Reshaping a nanobody against a yippee-like protein

The target, a yippee-like protein from Eumetazoa: MGRIFLDHIGGSRLFSCAACDTILTNRSELISTRFTGATGRAFLFNRVVNLSYRYDVQDRVMLTGRHMVRDVSCKNCDAKLGWIYEFATEDNQRYKEGRVILERALVTESDGIDEHMGDD

The starting binder, a nanobody: QVQLQESGGGLVQAGGSLRLSCAASGRTSGIYIMGWFRQAPGKEREFVAAVRLSDGTTYYADSVKGRFTISRDNAKNTVFLQMNSLKPEDTAVYYCAGVARYRGLGTYLVEHYWGKGTQVTVSS

Structure prediction before any mutation:
């Protein structure tokens, strides 16, 4: 059985799968920390790599309106990590489309190769 | 890259019907949702209806359920909005919307497209 090919995103202050340490994204891709998932706080990211996307689209009614989402999991270990927004019915929510929620409890934040990020 | 063109707007009396069309052209292969939003004067643009192109699943705003029907043609590049039992509060500019998804760099790239809008006016 061949090994899974994983992408590299670069950057510092990396986020990885809490179950298997596969690198998923970095701090510079973080859009917002003001989301909530099944496990508590969740983070919205611009770009995330090394995900598997579930085919089933779910219709979720949220305080901000109706959204269509797909669950995402770690490409390497299949641990559930969050969801991707496919569509939002509220015009002011459409900035989320194509962007990924990772639940804070399901990822770990670690330093990248360079511990200096360019700000203090 | 994708152009959306609406047609079918106009003036109609309350209780009447209109059918809007939206044709997508250009690089349409990545479009996975098409739908309709509307904007009345002085109000924010609001969702009306959408259809997922892969399986035909439809979504409606509560204010139009039972009165409006979204559908698509066999080629999945034209969507229709059948508007029945129209009310004066349905008066708005109706915009066709499309969402496209393309592969890139280990993730998806998502692009949003809007038509120019078509006026629907419902007189009392």

The site is a stretch of the target's strands with neighbouring loops and a bit of helix. It mixes greasy side chains, such as Met68 and Phe87, with charged ones, including Asp59, Arg70, Glu86, Asp91, Arg94 and Glu97. The nanobody meets it with all three CDR loops and part of its framework.

Every structure and every change in binding here is computed, and none is measured. Residues are numbered sequentially along each chain, without an antibody numbering scheme. Each variant is built on the current lead, the best design so far, and swaps are always in the binder.

The first variant combines p.Arg52Ala in CDR2 with p.Arg101Met in CDR3. Arg52 rests against target Val57, while Arg101 forms a salt bridge with target Glu86, close to the like charge of Arg70. Introducing the pair lowers predicted affinity, and the starting design stays. The variant has no reliable placement on the target. Losing the salt bridge is a plausible cause, but the two swaps cannot be separated.

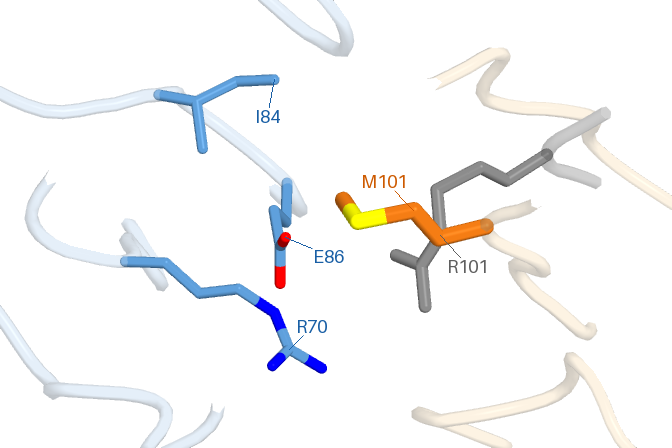
The p.Arg101Met swap beside target Arg70, Ile84 and Glu86, with the old side chain in gray, the new one in orange and target residues in blue. The close-ups each come from a single predicted structure, whose polar contacts are dashed; the discussion ignores those that don't recur across predictions.

Next is p.His112Arg in CDR3, where the histidine touches and hydrogen-bonds to target Glu97. Against the current lead, the prediction is far better, and this becomes the new lead. Arg112 makes a salt bridge with Glu97, lies against target Phe87 and hydrogen-bonds to the backbone of target Ala88. Its reach and positive charge probably explain the gain, which comes even though binder Phe37 loses contact with target Arg94.

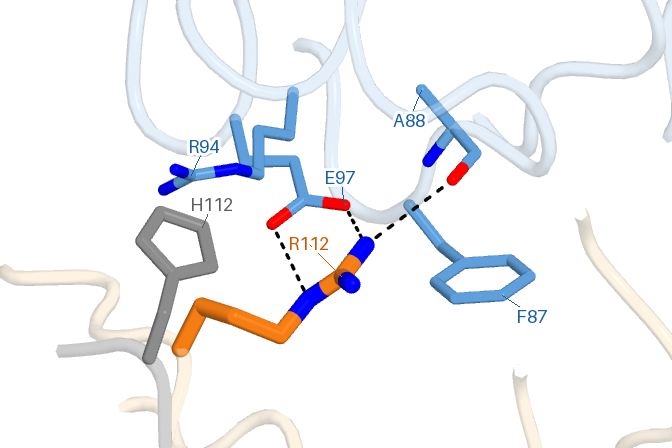
The p.His112Arg swap with target Phe87, Ala88, Arg94 and Glu97.

Also in CDR3, p.Gly106Asp replaces a glycine that only grazes target Asp7, Val48, Val49 and Asn50. Compared with the current lead, it is predicted to roughly preserve affinity, and it is not kept. Asp106 sits near the like charge of Asp7, while binder Tyr108 gains a hydrogen bond to target Arg70. The effects may cancel, or both may be small.

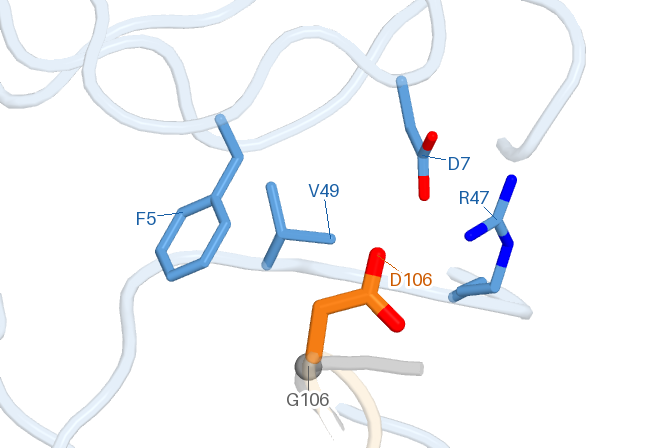
The p.Gly106Asp swap with target Phe5, Asp7, Arg47 and Val49.

With p.Arg112Asn, the change falls on the arginine that touches target Phe87, Ala88 and Glu97. Should it be adopted, the target is expected to be held far more weakly, so Arg112 stays. No trustworthy complex emerges. Asparagine is short and neutral, and presumably cannot span the same partners.

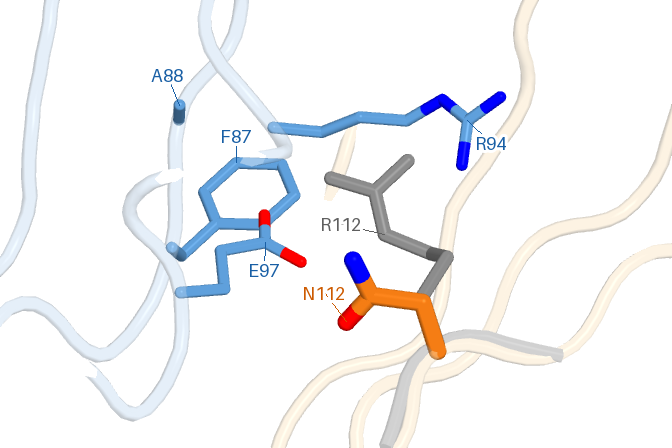
The p.Arg112Asn swap, laid onto the earlier design's pose, with target Phe87, Ala88, Arg94 and Glu97.

Another variant joins p.Ile33Ala, p.Tyr59Gln and p.Gly106Tyr. Ile33 in CDR1 touches target Met68 and Phe87, Tyr59 in CDR2 lies across target Asp59, Arg66 and Met68, and Gly106 makes little contact. In the modelled complex, this is a strongly affinity-reducing change, and it is dropped. Its placement is uncertain. Stripping greasy surface from around Met68 could be responsible, as could the added bulk at 106.

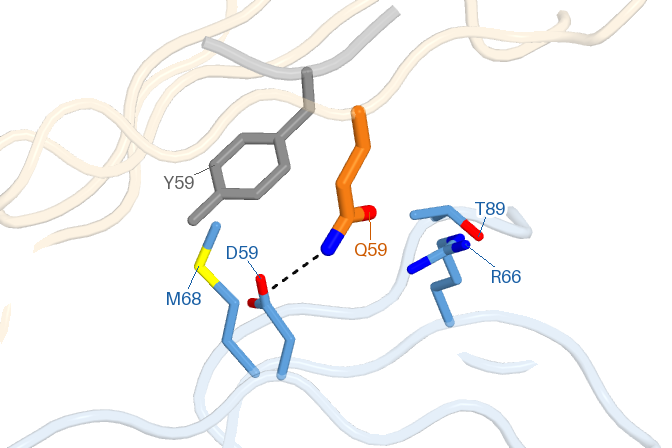
The p.Tyr59Gln swap with target Asp59, Arg66, Met68 and Thr89.

Rings replace rings in p.Tyr32His, p.Tyr59Trp and p.Tyr108Trp. Tyr32 in CDR1 touches target Glu86 and hydrogen-bonds to its backbone, and Tyr59 covers target Asp59, Arg66 and Met68. Tyr108 in CDR3 touches target Tyr53 and Ile84, with a backbone hydrogen bond to the former. Introducing all three keeps predicted affinity about level, and the lead stands. His32 still touches and hydrogen-bonds to Glu86, Trp59 meets target Val57, Asp59 and Met68, and Trp108 retains only Tyr53. These positions seem to accept other rings, though gains and losses could be offsetting each other.

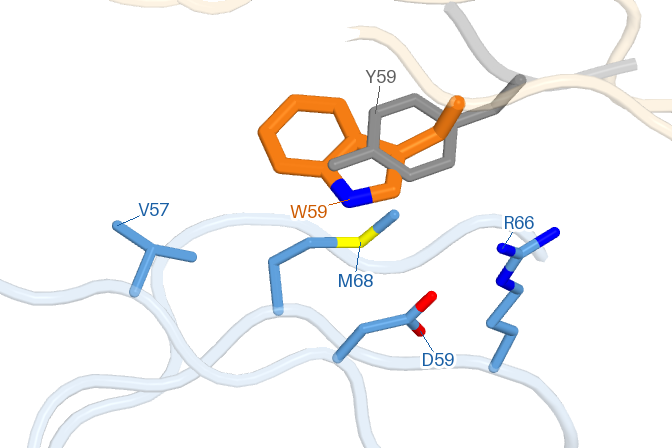
The p.Tyr59Trp swap with target Val57, Asp59, Arg66 and Met68.

Then come p.Tyr32Phe, which removes the hydroxyl from the ring beside target Glu86, and p.Val110Ile, which enlarges a CDR3 side chain resting on target Glu97 and Gly98. The computed result is better than the current lead, and both swaps carry forward. Phe32 stays against Glu86 without the hydrogen bond, and Ile110 keeps the valine's partners. A snugger nonpolar fit is possible, but the contacts do not explain the gain or show which swap supplies it.

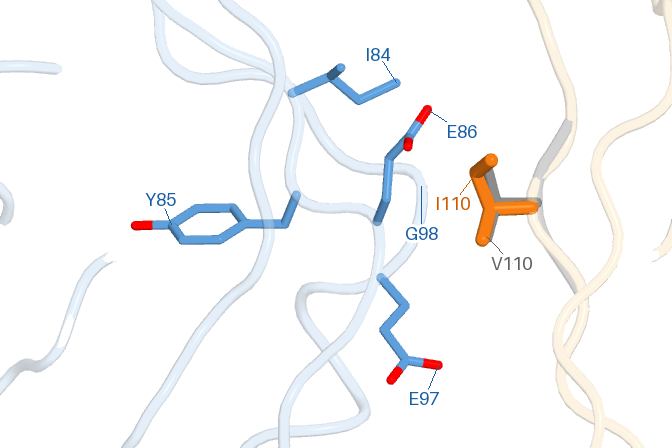
The p.Val110Ile swap with target Ile84, Tyr85, Glu86, Glu97 and Gly98.

Within CDR3, one variant combines p.Val99Ala, p.Arg103Ser and p.Gly106Ser. Val99 touches target Phe87, Arg103 has no lasting contact, and Gly106 skims the patch around target Asp7. Compared with the current lead, the trio is predicted to enhance affinity, and all three are kept. Ser106 hydrogen-bonds to Asp7, Ser103 stays out of contact, and Ala99 only brushes target Glu86 and Phe87. Binder Phe47 and Ala50 also lose touch with Phe87. The new hydrogen bond may help, but no swap can be credited alone.

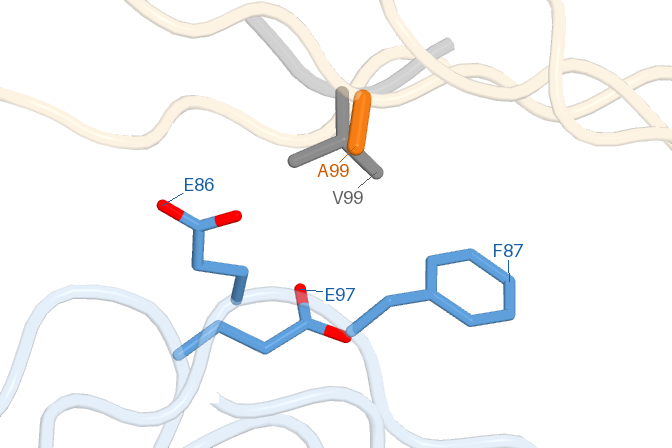
The p.Val99Ala swap with target Glu86, Phe87 and Glu97.

The swap p.Arg112Ile puts a branched hydrocarbon in place of the arginine, which now leans on target Arg94 as well as meeting Phe87, Ala88 and Glu97. Should it be adopted, the modelled hold on the target becomes far weaker, so it is set aside. The binder finds no dependable position. Isoleucine can offer neither the salt bridge nor the side-chain hydrogen bond, which suggests that greasy contact is not enough here.

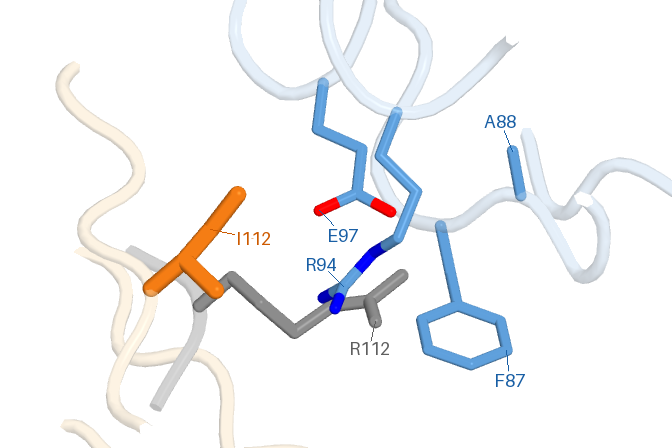
The p.Arg112Ile swap with target Phe87, Ala88, Arg94 and Glu97.

In CDR1, p.Phe32Asp exchanges the ring lying against target Glu86 for a small acid. For the bound nanobody, this is predicted to be a strongly affinity-reducing change, and Phe32 remains. Asp32 makes no stable contact, and binder Arg101 loses its salt bridge to Glu86. The likely trouble is the missing ring together with a negative charge placed near a glutamate.

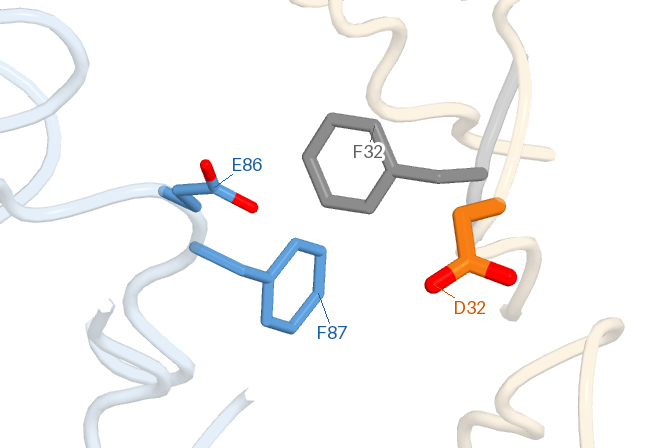
The p.Phe32Asp swap with target Glu86 and Phe87.

With p.Arg112Ser, a small hydroxyl replaces the side chain reaching target Phe87, Ala88, Arg94 and Glu97. Introducing it sharply lowers predicted affinity, and the lead is unchanged. Ser112 hydrogen-bonds to Arg94 and Glu97, but the salt bridge and the contacts with Phe87 and Ala88 are gone, as is the bond from binder Ser106 to target Asp7. Hydrogen bonds alone apparently cannot stand in for arginine's length and charge.

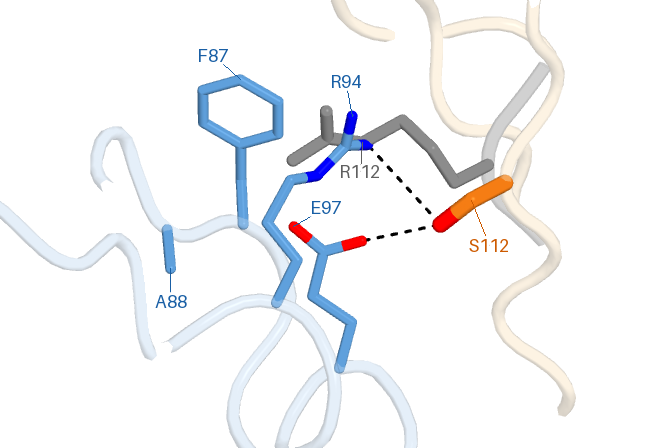
The p.Arg112Ser swap with target Phe87, Ala88, Arg94 and Glu97.

The next variant carries p.Ile31Leu, p.Phe32Tyr and p.Ile110Ser. Ile31 in CDR1 has no persistent partner, Phe32 touches target Glu86, and Ile110 now covers target Glu86, Glu97 and Gly98. Set against the current lead, the prediction is far worse, and none is kept. The complex cannot be modelled with confidence. Since earlier leads carried Tyr32 and position 31 makes little contact, lost nonpolar bulk at 110 is the main suspect, though unproven.

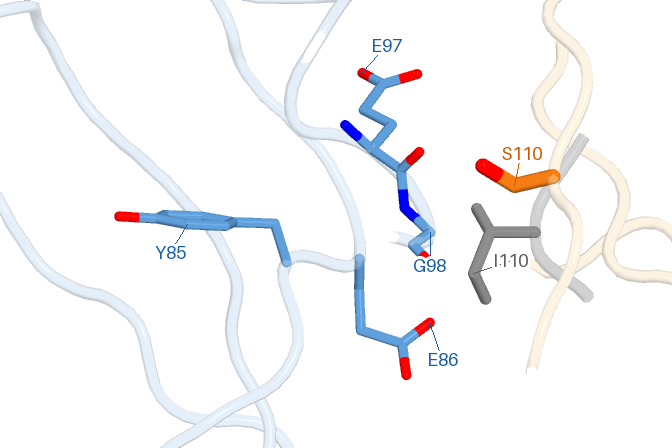
The p.Ile110Ser swap with target Tyr85, Glu86, Glu97 and Gly98.

Valines arrive at two positions with p.Phe32Val and p.Ile110Val, replacing the ring on target Glu86 and the isoleucine over Glu86, Glu97 and Gly98. Compared with the current lead, the pair is predicted to reduce affinity greatly, and it is discarded. Val110 keeps the same partners, but Val32 hardly reaches target Arg70 or Glu86, and binder Arg101 again loses its salt bridge. This points toward position 32, where a ring may help keep Arg101 in place.

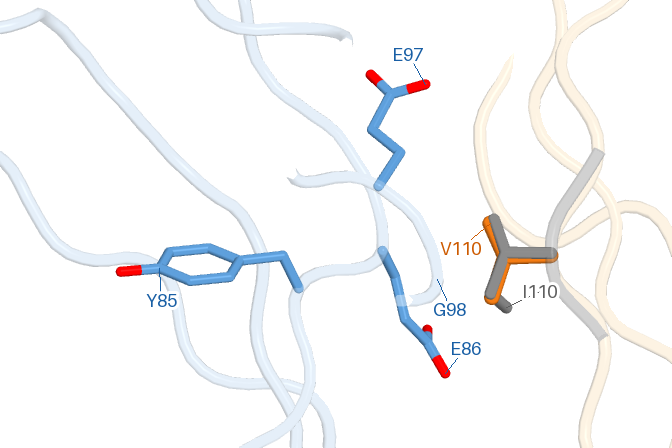
The p.Ile110Val swap with target Tyr85, Glu86, Glu97 and Gly98.

Another combination is p.Tyr59His, p.Tyr108Ser and p.Ile110Ser. Tyr59 covers target Asp59, Arg66 and Met68, hydrogen-bonding to the aspartate. Tyr108 touches target Tyr53 and Ile84 and hydrogen-bonds to Arg70 and Glu86, while Ile110 lies over target Glu86, Glu97 and Gly98. Should these swaps be adopted, the predicted grip is far weaker, so the lead stays. No convincing bound arrangement appears. All three shed nonpolar surface, and Ser110 is again present, but the blame cannot be divided.

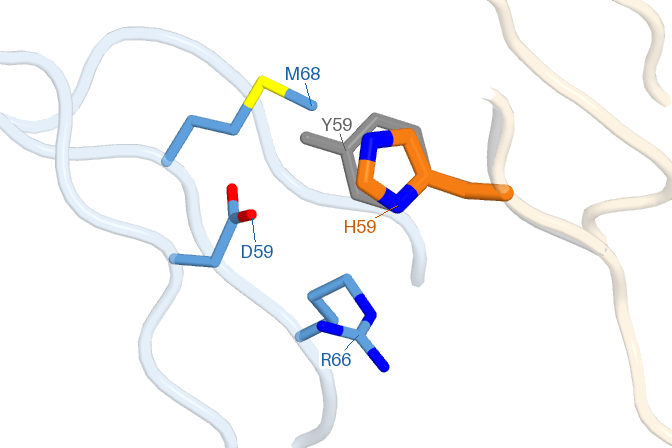
The p.Tyr59His swap, laid onto the earlier design's pose, with target Asp59, Arg66 and Met68.

On its own, p.Tyr108Val removes the ring and hydroxyl that meet target Tyr53, Arg70, Ile84 and Glu86. In the computed complex it is roughly affinity-neutral, and Tyr108 is retained. Val108 touches only Tyr53, while binder Arg101 gains contact with Glu86 and Ser106 settles against target Asp7 and Val49. The tyrosine's hydrogen bonds look dispensable, perhaps because its neighbours compensate.

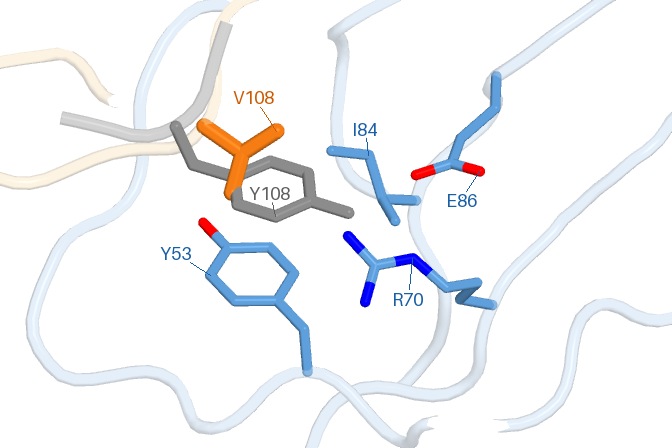
The p.Tyr108Val swap with target Tyr53, Arg70, Ile84 and Glu86.

The pair p.Arg52Pro and p.Arg101Lys alters Arg52, now salt-bridged to target Asp59, and Arg101, which bridges to target Glu86 and leans on Arg70. Introducing them lowers predicted affinity by a wide margin, and both arginines stay. Pro52 touches target Met68 but loses the bridge to Asp59. Lys101 keeps the Glu86 bridge and stays near Arg70 without resting on it. Lost charge or a proline-distorted CDR2 could be the cause, though the lysine may contribute too.

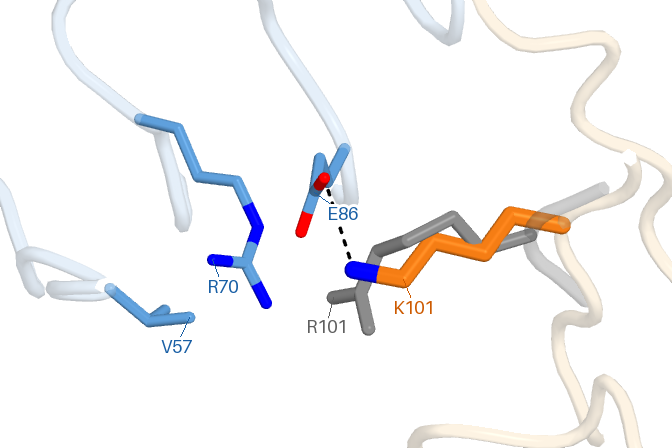
The p.Arg101Lys swap with target Val57, Arg70 and Glu86.

The swap p.Tyr59Phe takes the hydroxyl from the tyrosine that hydrogen-bonds to target Asp59 and covers Asp59, Arg66 and Met68. Against the current lead, the prediction is about equivalent, and the tyrosine stays. Phe59 covers the same residues without the hydrogen bond, so the ring probably does most of the work.

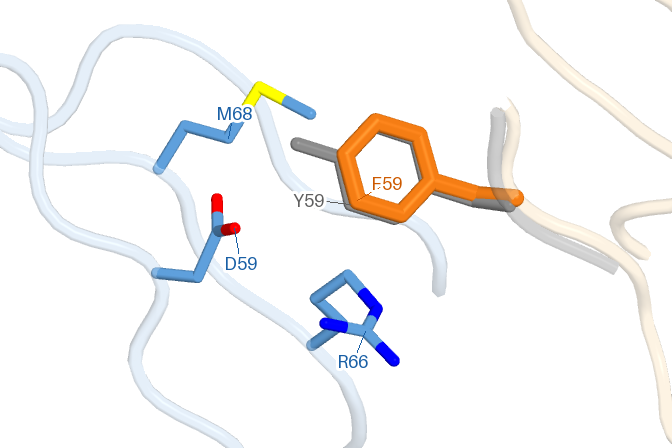
The p.Tyr59Phe swap with target Asp59, Arg66 and Met68.

The best design overall carries p.Tyr32Phe, p.Val99Ala, p.Arg103Ser, p.Gly106Ser, p.Val110Ile and p.His112Arg. It is predicted to bind far better than the start, with a confidently modelled interface.

Its sequence: QVQLQESGGGLVQAGGSLRLSCAASGRTSGIFIMGWFRQAPGKEREFVAAVRLSDGTTYYADSVKGRFTISRDNAKNTVFLQMNSLKPEDTAVYYCAGAARYSGLSTYLIERYWGKGTQVTVSS

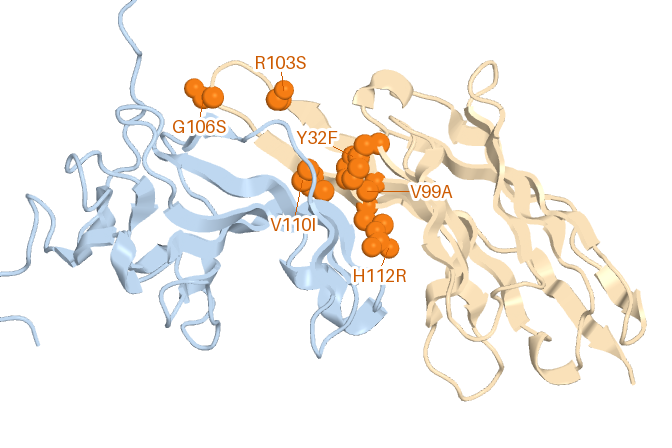
The whole final complex, with the target in pale blue, the binder in pale orange and the side chains that differ from the start as orange spheres.

For this target, the predictions most clearly favor arginine at binder position 112, long enough to reach target Phe87 and Ala88 and charged to pair with Glu97. They also favor a ring at 32 against target Glu86, a large aromatic at 59 over target Met68, and a branched nonpolar residue at 110. Arginines at 52 and 101, pairing with target Asp59 and Glu86, look worth keeping, although they were only changed together. Position 108 is more forgiving, and serine at 106 offers a hydrogen bond to target Asp7. Binder Ile33 and Phe37 flank target Phe87, and framework Arg45 pairs with target Asp91, but none was tested alone.

The predictions disfavor shorter, uncharged side chains at 112, an acid or a small side chain at 32, and combinations that strip nonpolar bulk from 33, 59 or 110. Overall they favor a binder that covers the target's strands with rings and branched side chains and meets its acidic residues with long positive ones.